Designing a minibinder against a polyketide cyclase

The target is a polyketide cyclase from Endozoicomonas, with this sequence: MSSEISAQVIINLSLEQSWDKLKDYTLSPNYVPNLTHCEIHEGPSEGVGASRRVYQKNGQYLDETIIHWQEQQGFIMRLHKGDKVAPPFKEANFRYKIKAVGEQTELTTTMTYELGGGLFGKLMDRLLFRLIVKGMVKKIAGNLKSFYETGKSANPVMNSH

The starting binder is: MTRDERRVERLRSIRRRARRLRRRMRRHPGRYSEEDHEVVEFLLNLVNTQLSELGADDDDDDDD

Here is the predicted structure of the unmutated complex.
């Protein structure tokens, strides 16, 4: 059973400007909460197969590998930890999609995931889990908008001091 | 109460429930799988991250 959760924002940049920033696979620590830095894995730096390791403040990491790429439209990343799907998921993907809206850009961030049938099937409301994930998906979109428009990172260490 | 204050209160409530569950799981290791622990830890990480983004990352108490 899979879930899909999205959020949308309008970025006050042209599509071309937004795409130039989005395709730079090194920038996510500036807008994804709780990240400190990332390392690009050997291989392509954009397009299908581009892969990065993002590190959290607690030292844990997640790998993000592009599995679908549409020039000037966005990409989908598989979320994994080494050879395994990112815990606790059976499947987990994240999509950035952009399109022109007049002189501006509409960004849609989407998390697609499947949980196993364990604890959440018996003890916790799946709707509650979805609401918490929605909060994160929405925050990523908002932080990204702010970073693209102002250059100011959501990660204070990344702001040029 | 503002929208942000309601959201913080809701997140703190969820955090309390999840910490209570984690504590119960630690007391009964034969009842809960490693996958159950991963789900709870993931939820707590997201809740704490969202609280931090709202400026409510006060003392992140352990479940001592």
């Amino acid at each position: 059973m899979s879930s899909e959760i999205s959020a949308q924002v309008i970025i006050n940049l042209s599509l071309e400007q937004s795409w130039d920033k989005l395709k730079d696979y090194t920038l996510s620590p500036n807008y994804v909460p709780n990240l400190t830095h990332c390392e690009i894995h050997e291989g392509p730096s954009e397009g299908v197969g581009a892969s990065r390791r993002v590190y959290q403040k607690n030292g844990q990491y997640l790998d993000e590998t592009i599995i679908h790429w549409q020039e000037q439209q966005g990409f989908i990343m598989r979320l994994h930890k080494g050879d395994k799907v990112a815990p606790p998921f059976k499947e987990a993907n994240f999509r950035y999609k952009i399109k022109a809206v007049g002189e501006q850009t509409e960004l849609t961030t989407t998390m697609t995931y499947e949980l196993g049938g364990g604890l959440f099937g018996k003890l916790m409301d799946r709707l509650l889990f979805r609401l918490i994930v929605k909060g994160m998906v929405k925050k990523i979109a908002g932080n990204l908008k702010s970073f693209y428009e102002t250059g100011k990172s959501a990660n204070p260490v990344m702001n040029s001091h | 109460m503002t929208r942000d204050e309601r959201r913080v209160e809701r997140l703190r409530s969820i955090r309390r429930r999840a910490r209570r569950l984690r504590r119960r799981m630690r007391r009964h290791p034969g009842r809960y799988s490693e996958e159950d622990h991963e789900v709870v830890e993931f939820l707590l990480n997201l809740v704490n991250t969202q609280l931090s983004e709202l400026g409510a990352d006060d003392d992140d108490d352990d479940d001592d």

All structures here are computed rather than measured, as is every verdict on whether a change strengthens, weakens or preserves binding.

Round 1 makes the change V39I in the binder's second helix. What it produces is a prediction of much tighter binding. The valine touches only target P88, whereas isoleucine, one carbon larger, also reaches target L115, F120, M124 and F129. Elsewhere, binder M25 meets target F120, and binder E35 forms a hydrogen bond to the backbone of target G117. The larger side chain probably fills a hydrophobic hollow that valine leaves partly empty. This design becomes the running best.

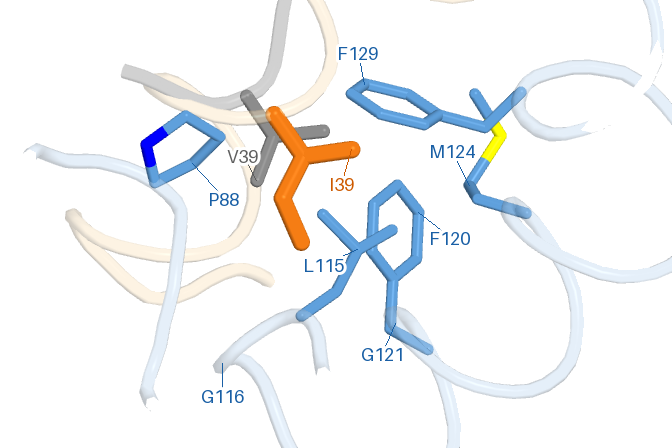
V39I among target P88, L115, F120, M124 and F129, with the old side chain gray, the new one orange and the target's residues blue. Here and below, any dashes link polar atoms that lie close in one sampled model; the discussion ignores those that don't recur across predictions.

Round 2 tries L43K and E53P, both in the second helix. The pair is expected to weaken binding greatly, and is discarded. In the running best, L43 lies against target L128, F129 and I132, and E53 against target P33 and K139. The variant cannot be placed reliably on the target, so its contacts are unknown. A charge among hydrophobic residues and a helix-breaking proline are both plausible causes.

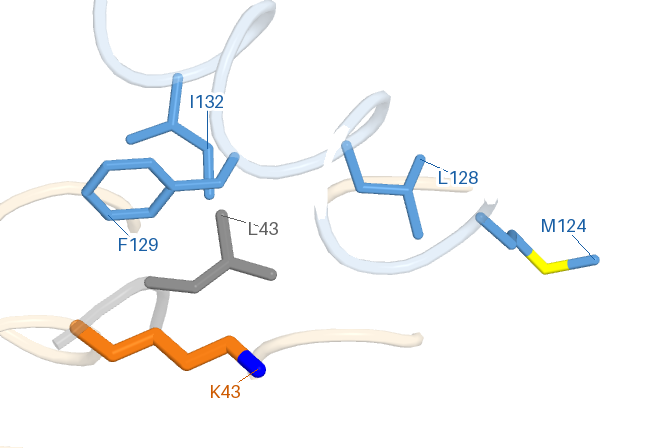
L43K with target M124, L128, F129 and I132.

Round 3 combines D36Q and E38N. Against the target, this makes for an essentially unchanged binder in the prediction. Q36 touches target F120 as the aspartate does, and N38 rests on target P88, which the glutamate only grazes. Neither negative charge appears necessary at this end of the second helix. The running best stands.

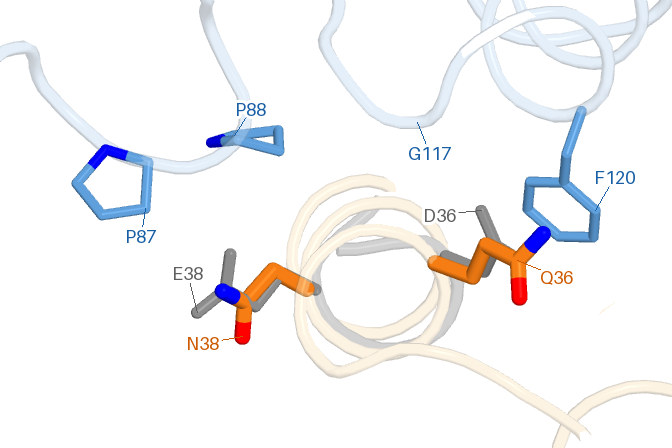
D36Q and E38N near target P87, P88, G117 and F120.

Round 4 pairs L11Y, in the first helix, with E53G. After these changes, the predicted affinity is lower. The tyrosine makes fuller contact with target I132 than the leucine, but glycine gives up target P33 and only brushes target K139. Binder Q50 also moves its hydrogen bond from the backbone of target I132 to that of G135. Losing a side chain at 53 may outweigh any gain at 11, and neither change is kept.

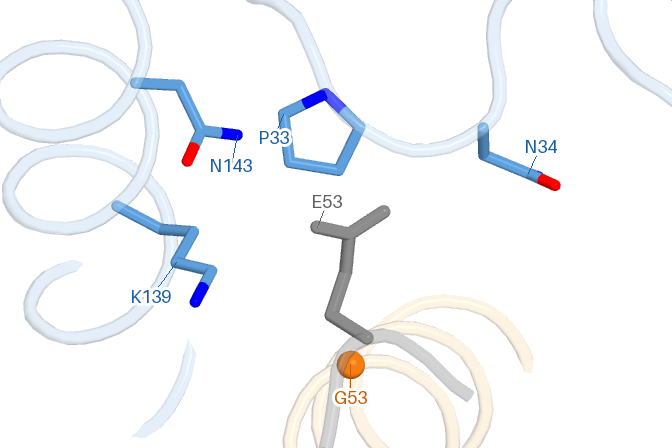
E53G beside target P33, N34 and K139.

Round 5 tests I39D alone. What it produces is far weaker modelled binding. Aspartate retains target P88 and F120 but loses target L115, M124 and F129. The whole binder shifts, pulling its M25 and Y32 off target F120. Shedding the water around a carboxylate is costly, and this hydrophobic hollow probably offers nothing in return. I39 stays.

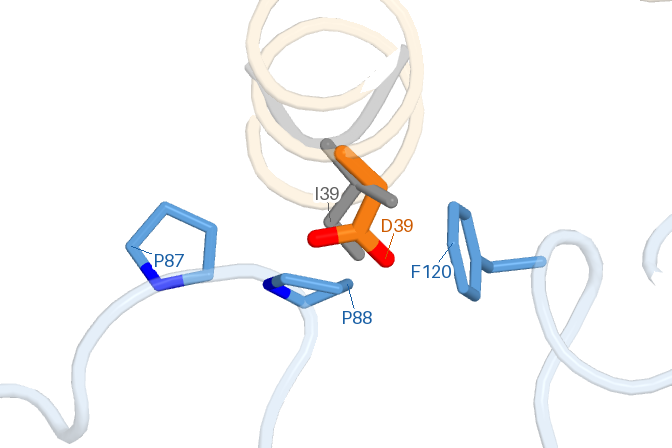
I39D near target P87, P88 and F120, with the old binder laid onto the new pose.

Round 6 introduces E35I and V47H in the second helix. They are expected to weaken binding, and are dropped. Isoleucine touches target G116 and G117 but cannot make the glutamate's hydrogen bond to the G117 backbone. Histidine keeps the valine's contact with target I132, while binder I14 loses its own. Either the missing bond or the polar ring beside a hydrophobic residue could be responsible.

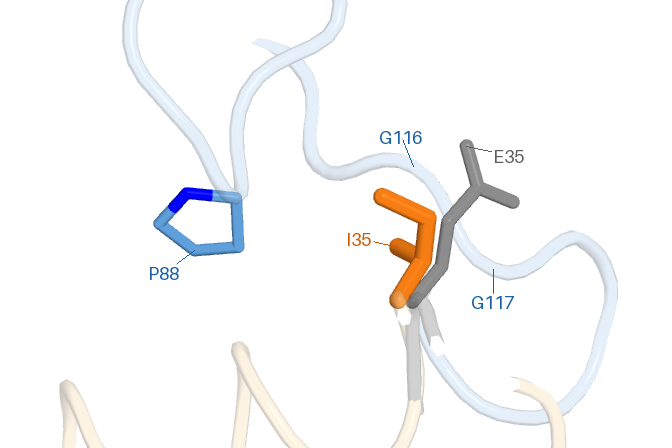
E35I beside target P88, G116 and G117.

Round 7 brings together D36V, E38I, I39V and F42S. The set makes for a worse predicted binder against the target. V36 still meets target F120, and I38 settles against target P88. However, V39 keeps only target M124, and serine at 42 loses the phenylalanine's contacts with target F89 and F129. Round 1 already favors isoleucine over valine at 39, and removing the nearby ring probably adds to the cost. The running best is retained.

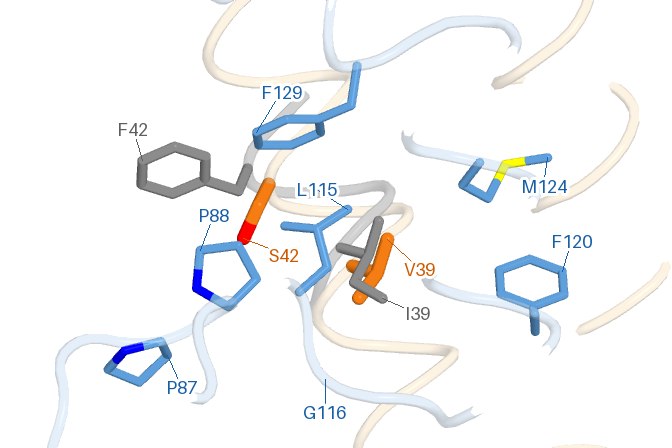
I39V and F42S facing target P88, L115, F120, M124 and F129.

Round 8 combines Y32F, in the loop between the binder's helices, with E53K. After these changes, the computed affinity is much lower, and both are rejected. F32 touches target F120 just as the tyrosine does. K53 keeps target P33 but loses target K139, and binder T49 loses target M136 while gaining a hydrogen bond to target N34. Repulsion between the lysines is a reasonable explanation, although the missing tyrosine hydroxyl may also matter.

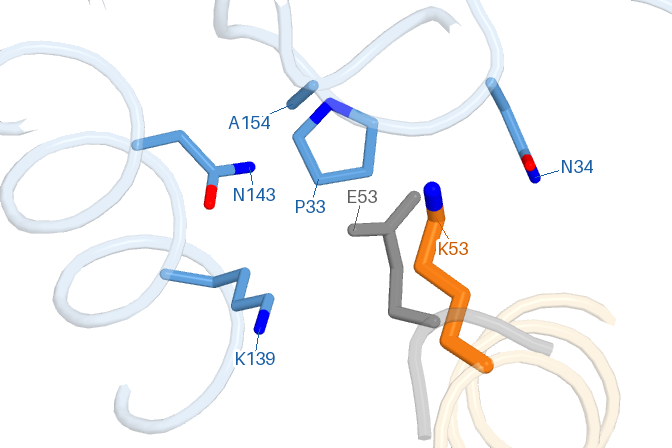
E53K near target P33, N34 and K139.

Round 9 makes F42Y and L43Y. What they produce is far weaker predicted binding. Y42 trades target F89 for P87. Y43 leaves target L128 and I132 and reaches target P88, F120 and M124, the area that binder I39 occupies in the running best. The binder moves, and its I14 loses target I132. This suggests that the ring at 43 is too bulky for the original arrangement. Neither change is kept.

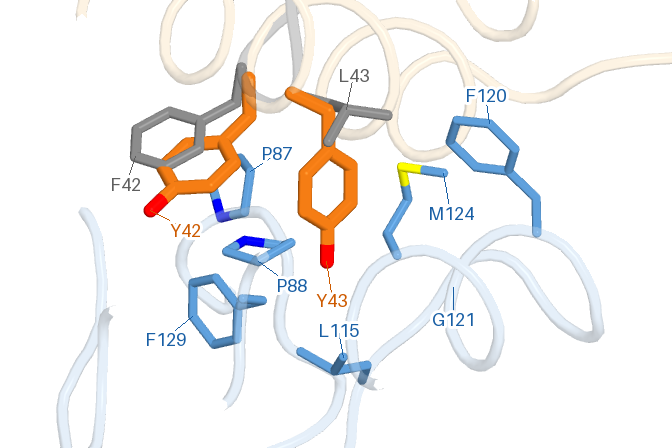
L43Y and F42Y among target P88, F120, M124 and F129, with the old binder laid onto the new pose.

Round 10 tries I39P with L43F. The combination is expected to weaken binding sharply, and is set aside. Proline loses target L115, M124 and F129, while F43 leaves target L128 and spreads toward F120 and M124. The binder again shifts, taking its M25 and Y32 away from target F120. Proline may distort the second helix, and an aromatic ring at 43 may again be hard to accommodate.

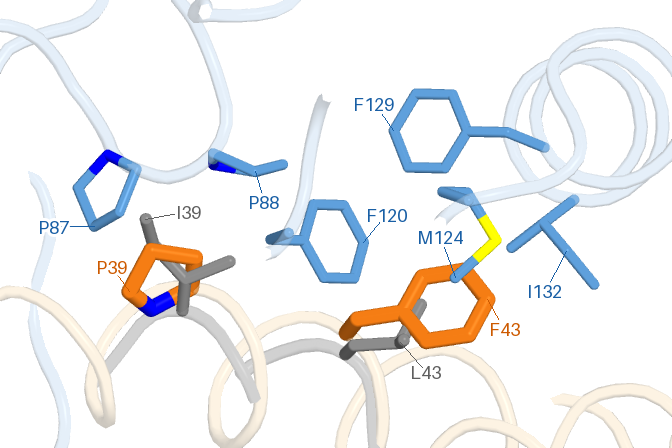
I39P and L43F against target P88, F120, M124, F129 and I132, with the old binder laid onto the new pose.

Round 11 pairs E38D with F42Y. Against the target, these make for a binder predicted to be about as good as the running best, which stays. D38 touches target P88, and Y42 preserves the phenylalanine's contacts with target P88, F89 and F129. An added hydroxyl at 42 therefore seems tolerable, which points to L43Y as the likelier source of the loss in round 9.

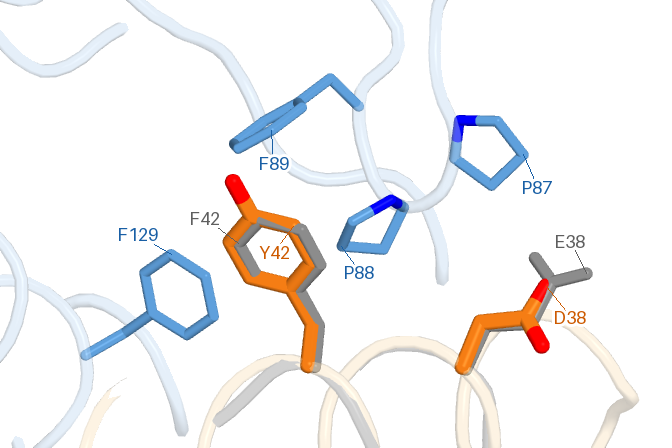
F42Y and E38D beside target P87, P88, F89 and F129.

Round 12 tests E53Q alone. After this change, the modelled affinity is about the same. Glutamine has nearly the shape of glutamate and keeps its contacts with target P33 and K139. Despite the neighboring lysine, a negative charge is apparently not required here, and a polar side chain of the same length serves. The running best keeps E53.

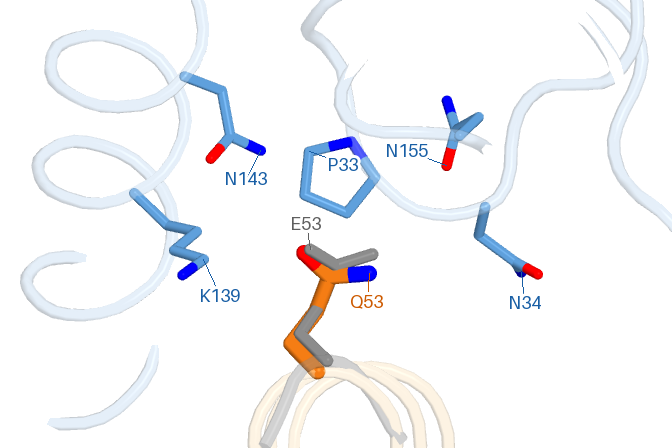
E53Q with target P33, N34 and K139.

Round 13 makes V40A in the second helix. What it produces is weaker computed binding, so V40 is retained. The valine lies against target F120, whereas alanine makes no lasting contact with the target. Because the change comes alone, it is good evidence that even this small hydrophobic contact is useful.

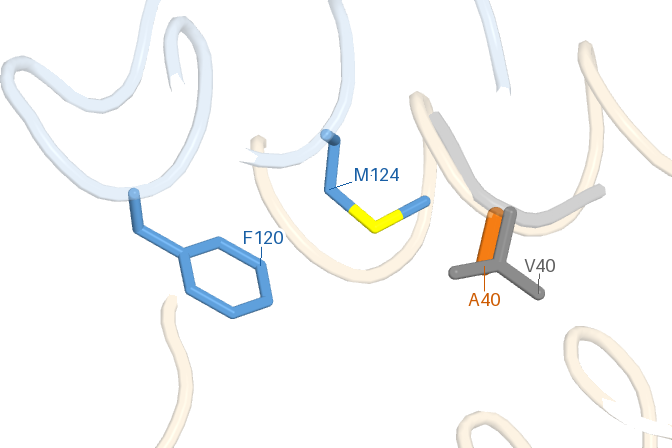
V40A near target F120 and M124.

Round 14 combines E38R and E53M. They are expected to weaken binding, and are not carried forward. Arginine, like the glutamate it replaces, merely skims target P87 and P88, and methionine still meets target P33 and K139. The contacts do not explain the loss.

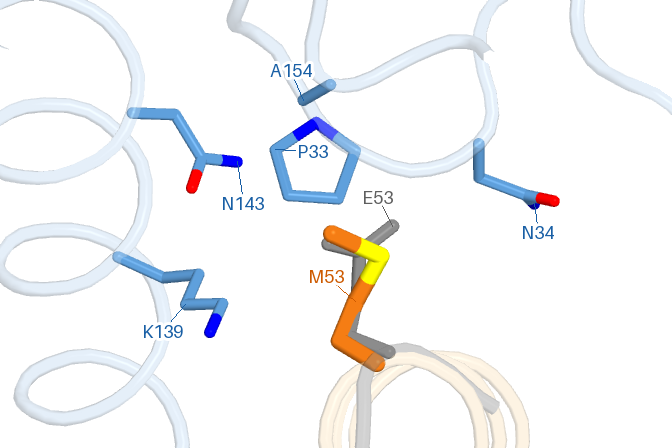
E53M beside target P33, N34 and K139.

Round 15 joins M25A, in the first helix, with L46I, in the second. The pair makes for a much worse predicted binder against the target. Alanine loses the methionine's contact with target F120. I46 keeps target I132 and adds M136, but binder T49 and Q50 both lose M136, and T49 also loses target P33. Uncovering F120 could be costly, as could a branched side chain that unsettles its neighbors. The running best stands.

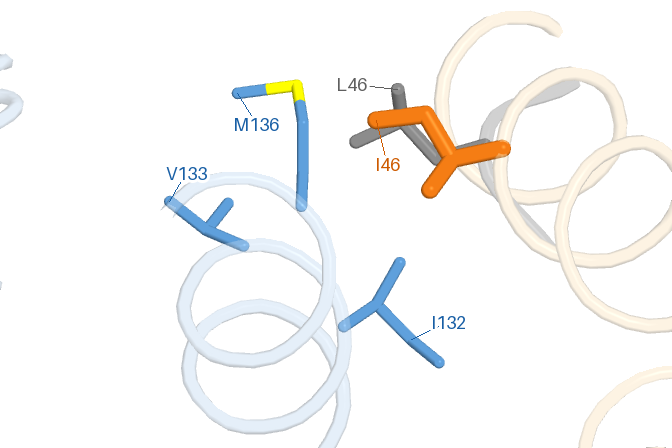
L46I with target I132, V133 and M136.

Round 16 applies I14Y, D36V, F42R and L46Y. After these changes, the predicted affinity is lower. Y14 loses the isoleucine's contact with target I132, while Y46 extends from I132 to target L128 and L131. V36 adds target G117, but R42 keeps only target F129, giving up P88 and F89. The binder shifts, and its M25 and Y32 leave target F120. Arginine is probably a poor substitute for the ring at 42, though no single change can be blamed. All are discarded.

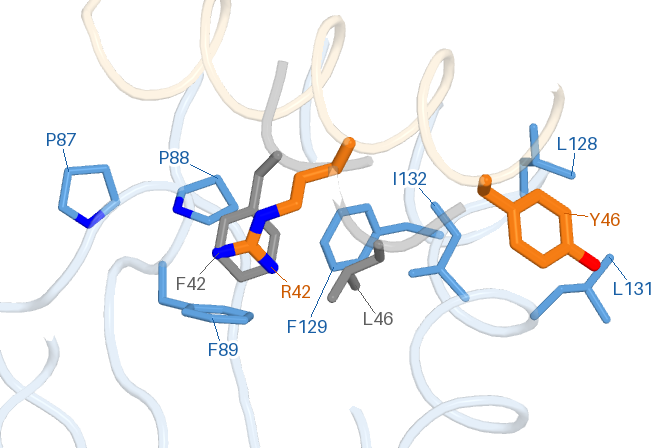
F42R and L46Y facing target P88, F89, L128, F129, L131 and I132.

Round 17 tries E35D and L43I. What they produce is essentially unaltered binding in the model, and the running best stays. The shorter aspartate loses the hydrogen bond to target G117, and I43 holds target F129 and I132 while releasing L128. Position 43 thus seems to accept another aliphatic residue of the same size. The bond from 35 looks dispensable, which casts doubt on it as the explanation for round 6.

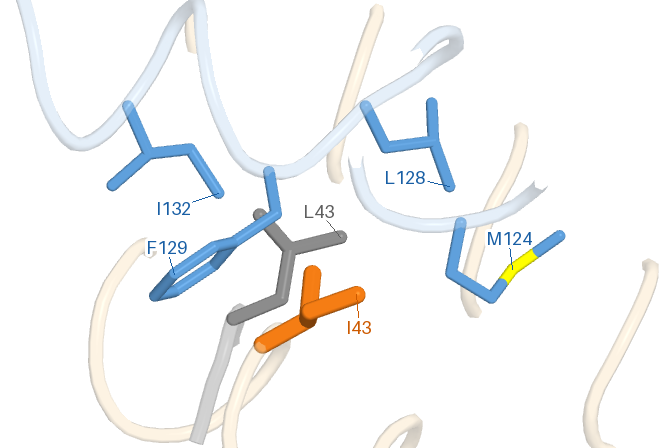
L43I among target M124, L128, F129 and I132.

Round 18 makes D36A and T49I in the second helix. They are expected to improve binding, and the design becomes the running best. Alanine keeps the contact with target F120, while I49 retains target N34 and M136 but loses P33. With no new partners, the gain may come from less polar surfaces beside F120 and M136, or from alanine's preference for helices. Removing the charge at 36 brings no gain in round 3, so that is unlikely to be the whole explanation.

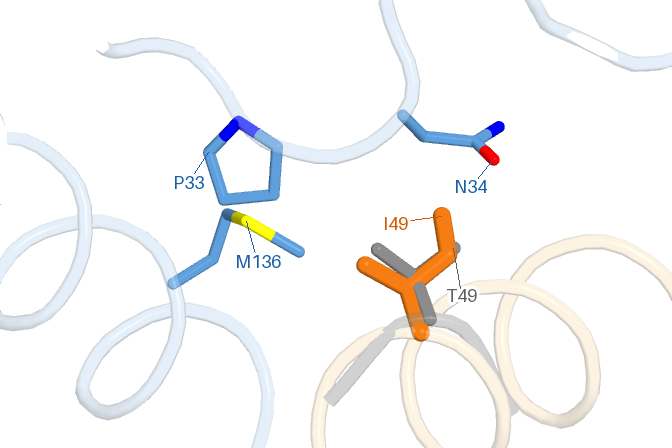
T49I beside target P33, N34 and M136.

Round 19 adds R7W, L43I, N45E and L46H to that design. Against the target, they make for a better predicted binder, and all are kept. In the first helix, R7 sits close to the like charge of target K138, and tryptophan removes that pairing while contacting target L131. I43 keeps target L128 and F129 but loses I132, H46 moves from target I132 to M136, and E45 only grazes target Q56 and N58. Exchanging a likely repulsion for a hydrophobic contact is an appealing explanation, but R7W is never tested alone.

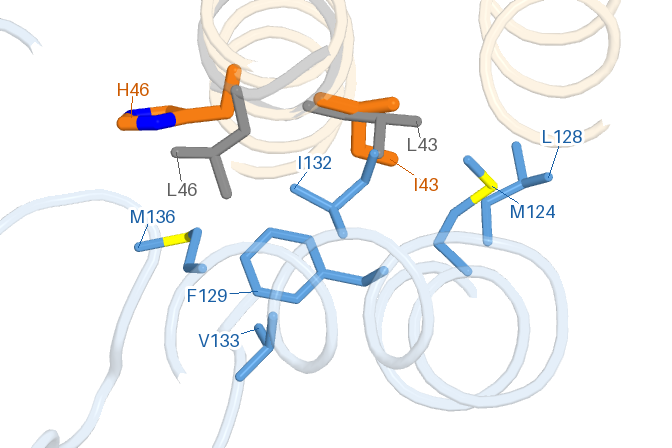
L43I and L46H with target L128, F129, I132 and M136.

The design from round 19 is the best overall. It carries R7W, D36A, V39I, L43I, N45E, L46H and T49I, has a confidently modelled interface, and is predicted to bind far better than the start.

Its sequence is: MTRDERWVERLRSIRRRARRLRRRMRRHPGRYSEEAHEIVEFILEHVNIQLSELGADDDDDDDD

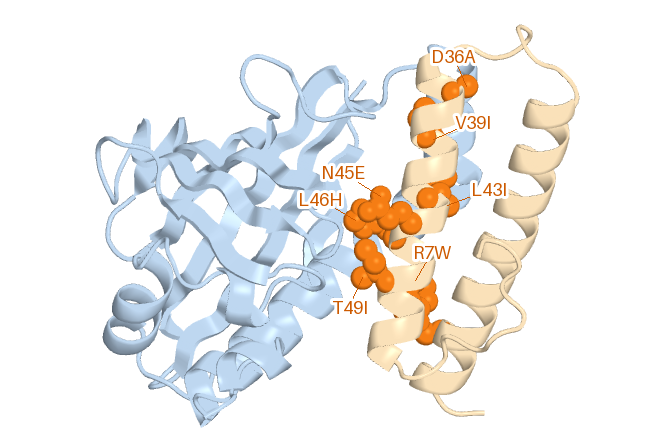
The whole final complex, with the target pale blue, the binder pale orange and the side chains that differ from the start as orange spheres.

The predictions favor a binder that lays its second helix along the target's hydrophobic surface, from P88 and F120 through F129 and I132 to M136. The clearest preference is for isoleucine at binder position 39, beside target P88, L115 and M124. Next to it, the predictions favor phenylalanine or tyrosine at 42 and leucine or isoleucine at 43. Target F120 is best kept covered, by binder V40 together with L21, M25, Y32 and A36, while binder I14 and V47 cover target I132.

Toward the edges, binder Q50 supplies a hydrogen bond to the target backbone, and position 53 suits glutamate or glutamine beside target K139. Position 38 tolerates glutamate, aspartate or asparagine. W7, A36, E45, H46 and I49 belong to favored combinations, but their individual worth is unknown.

The predictions argue most directly against aspartate or valine at binder position 39 and alanine at 40. Evidence from combined changes also discourages lysine or aromatic rings at 43, serine or arginine at 42, lysine or glycine at 53, and proline within the second helix.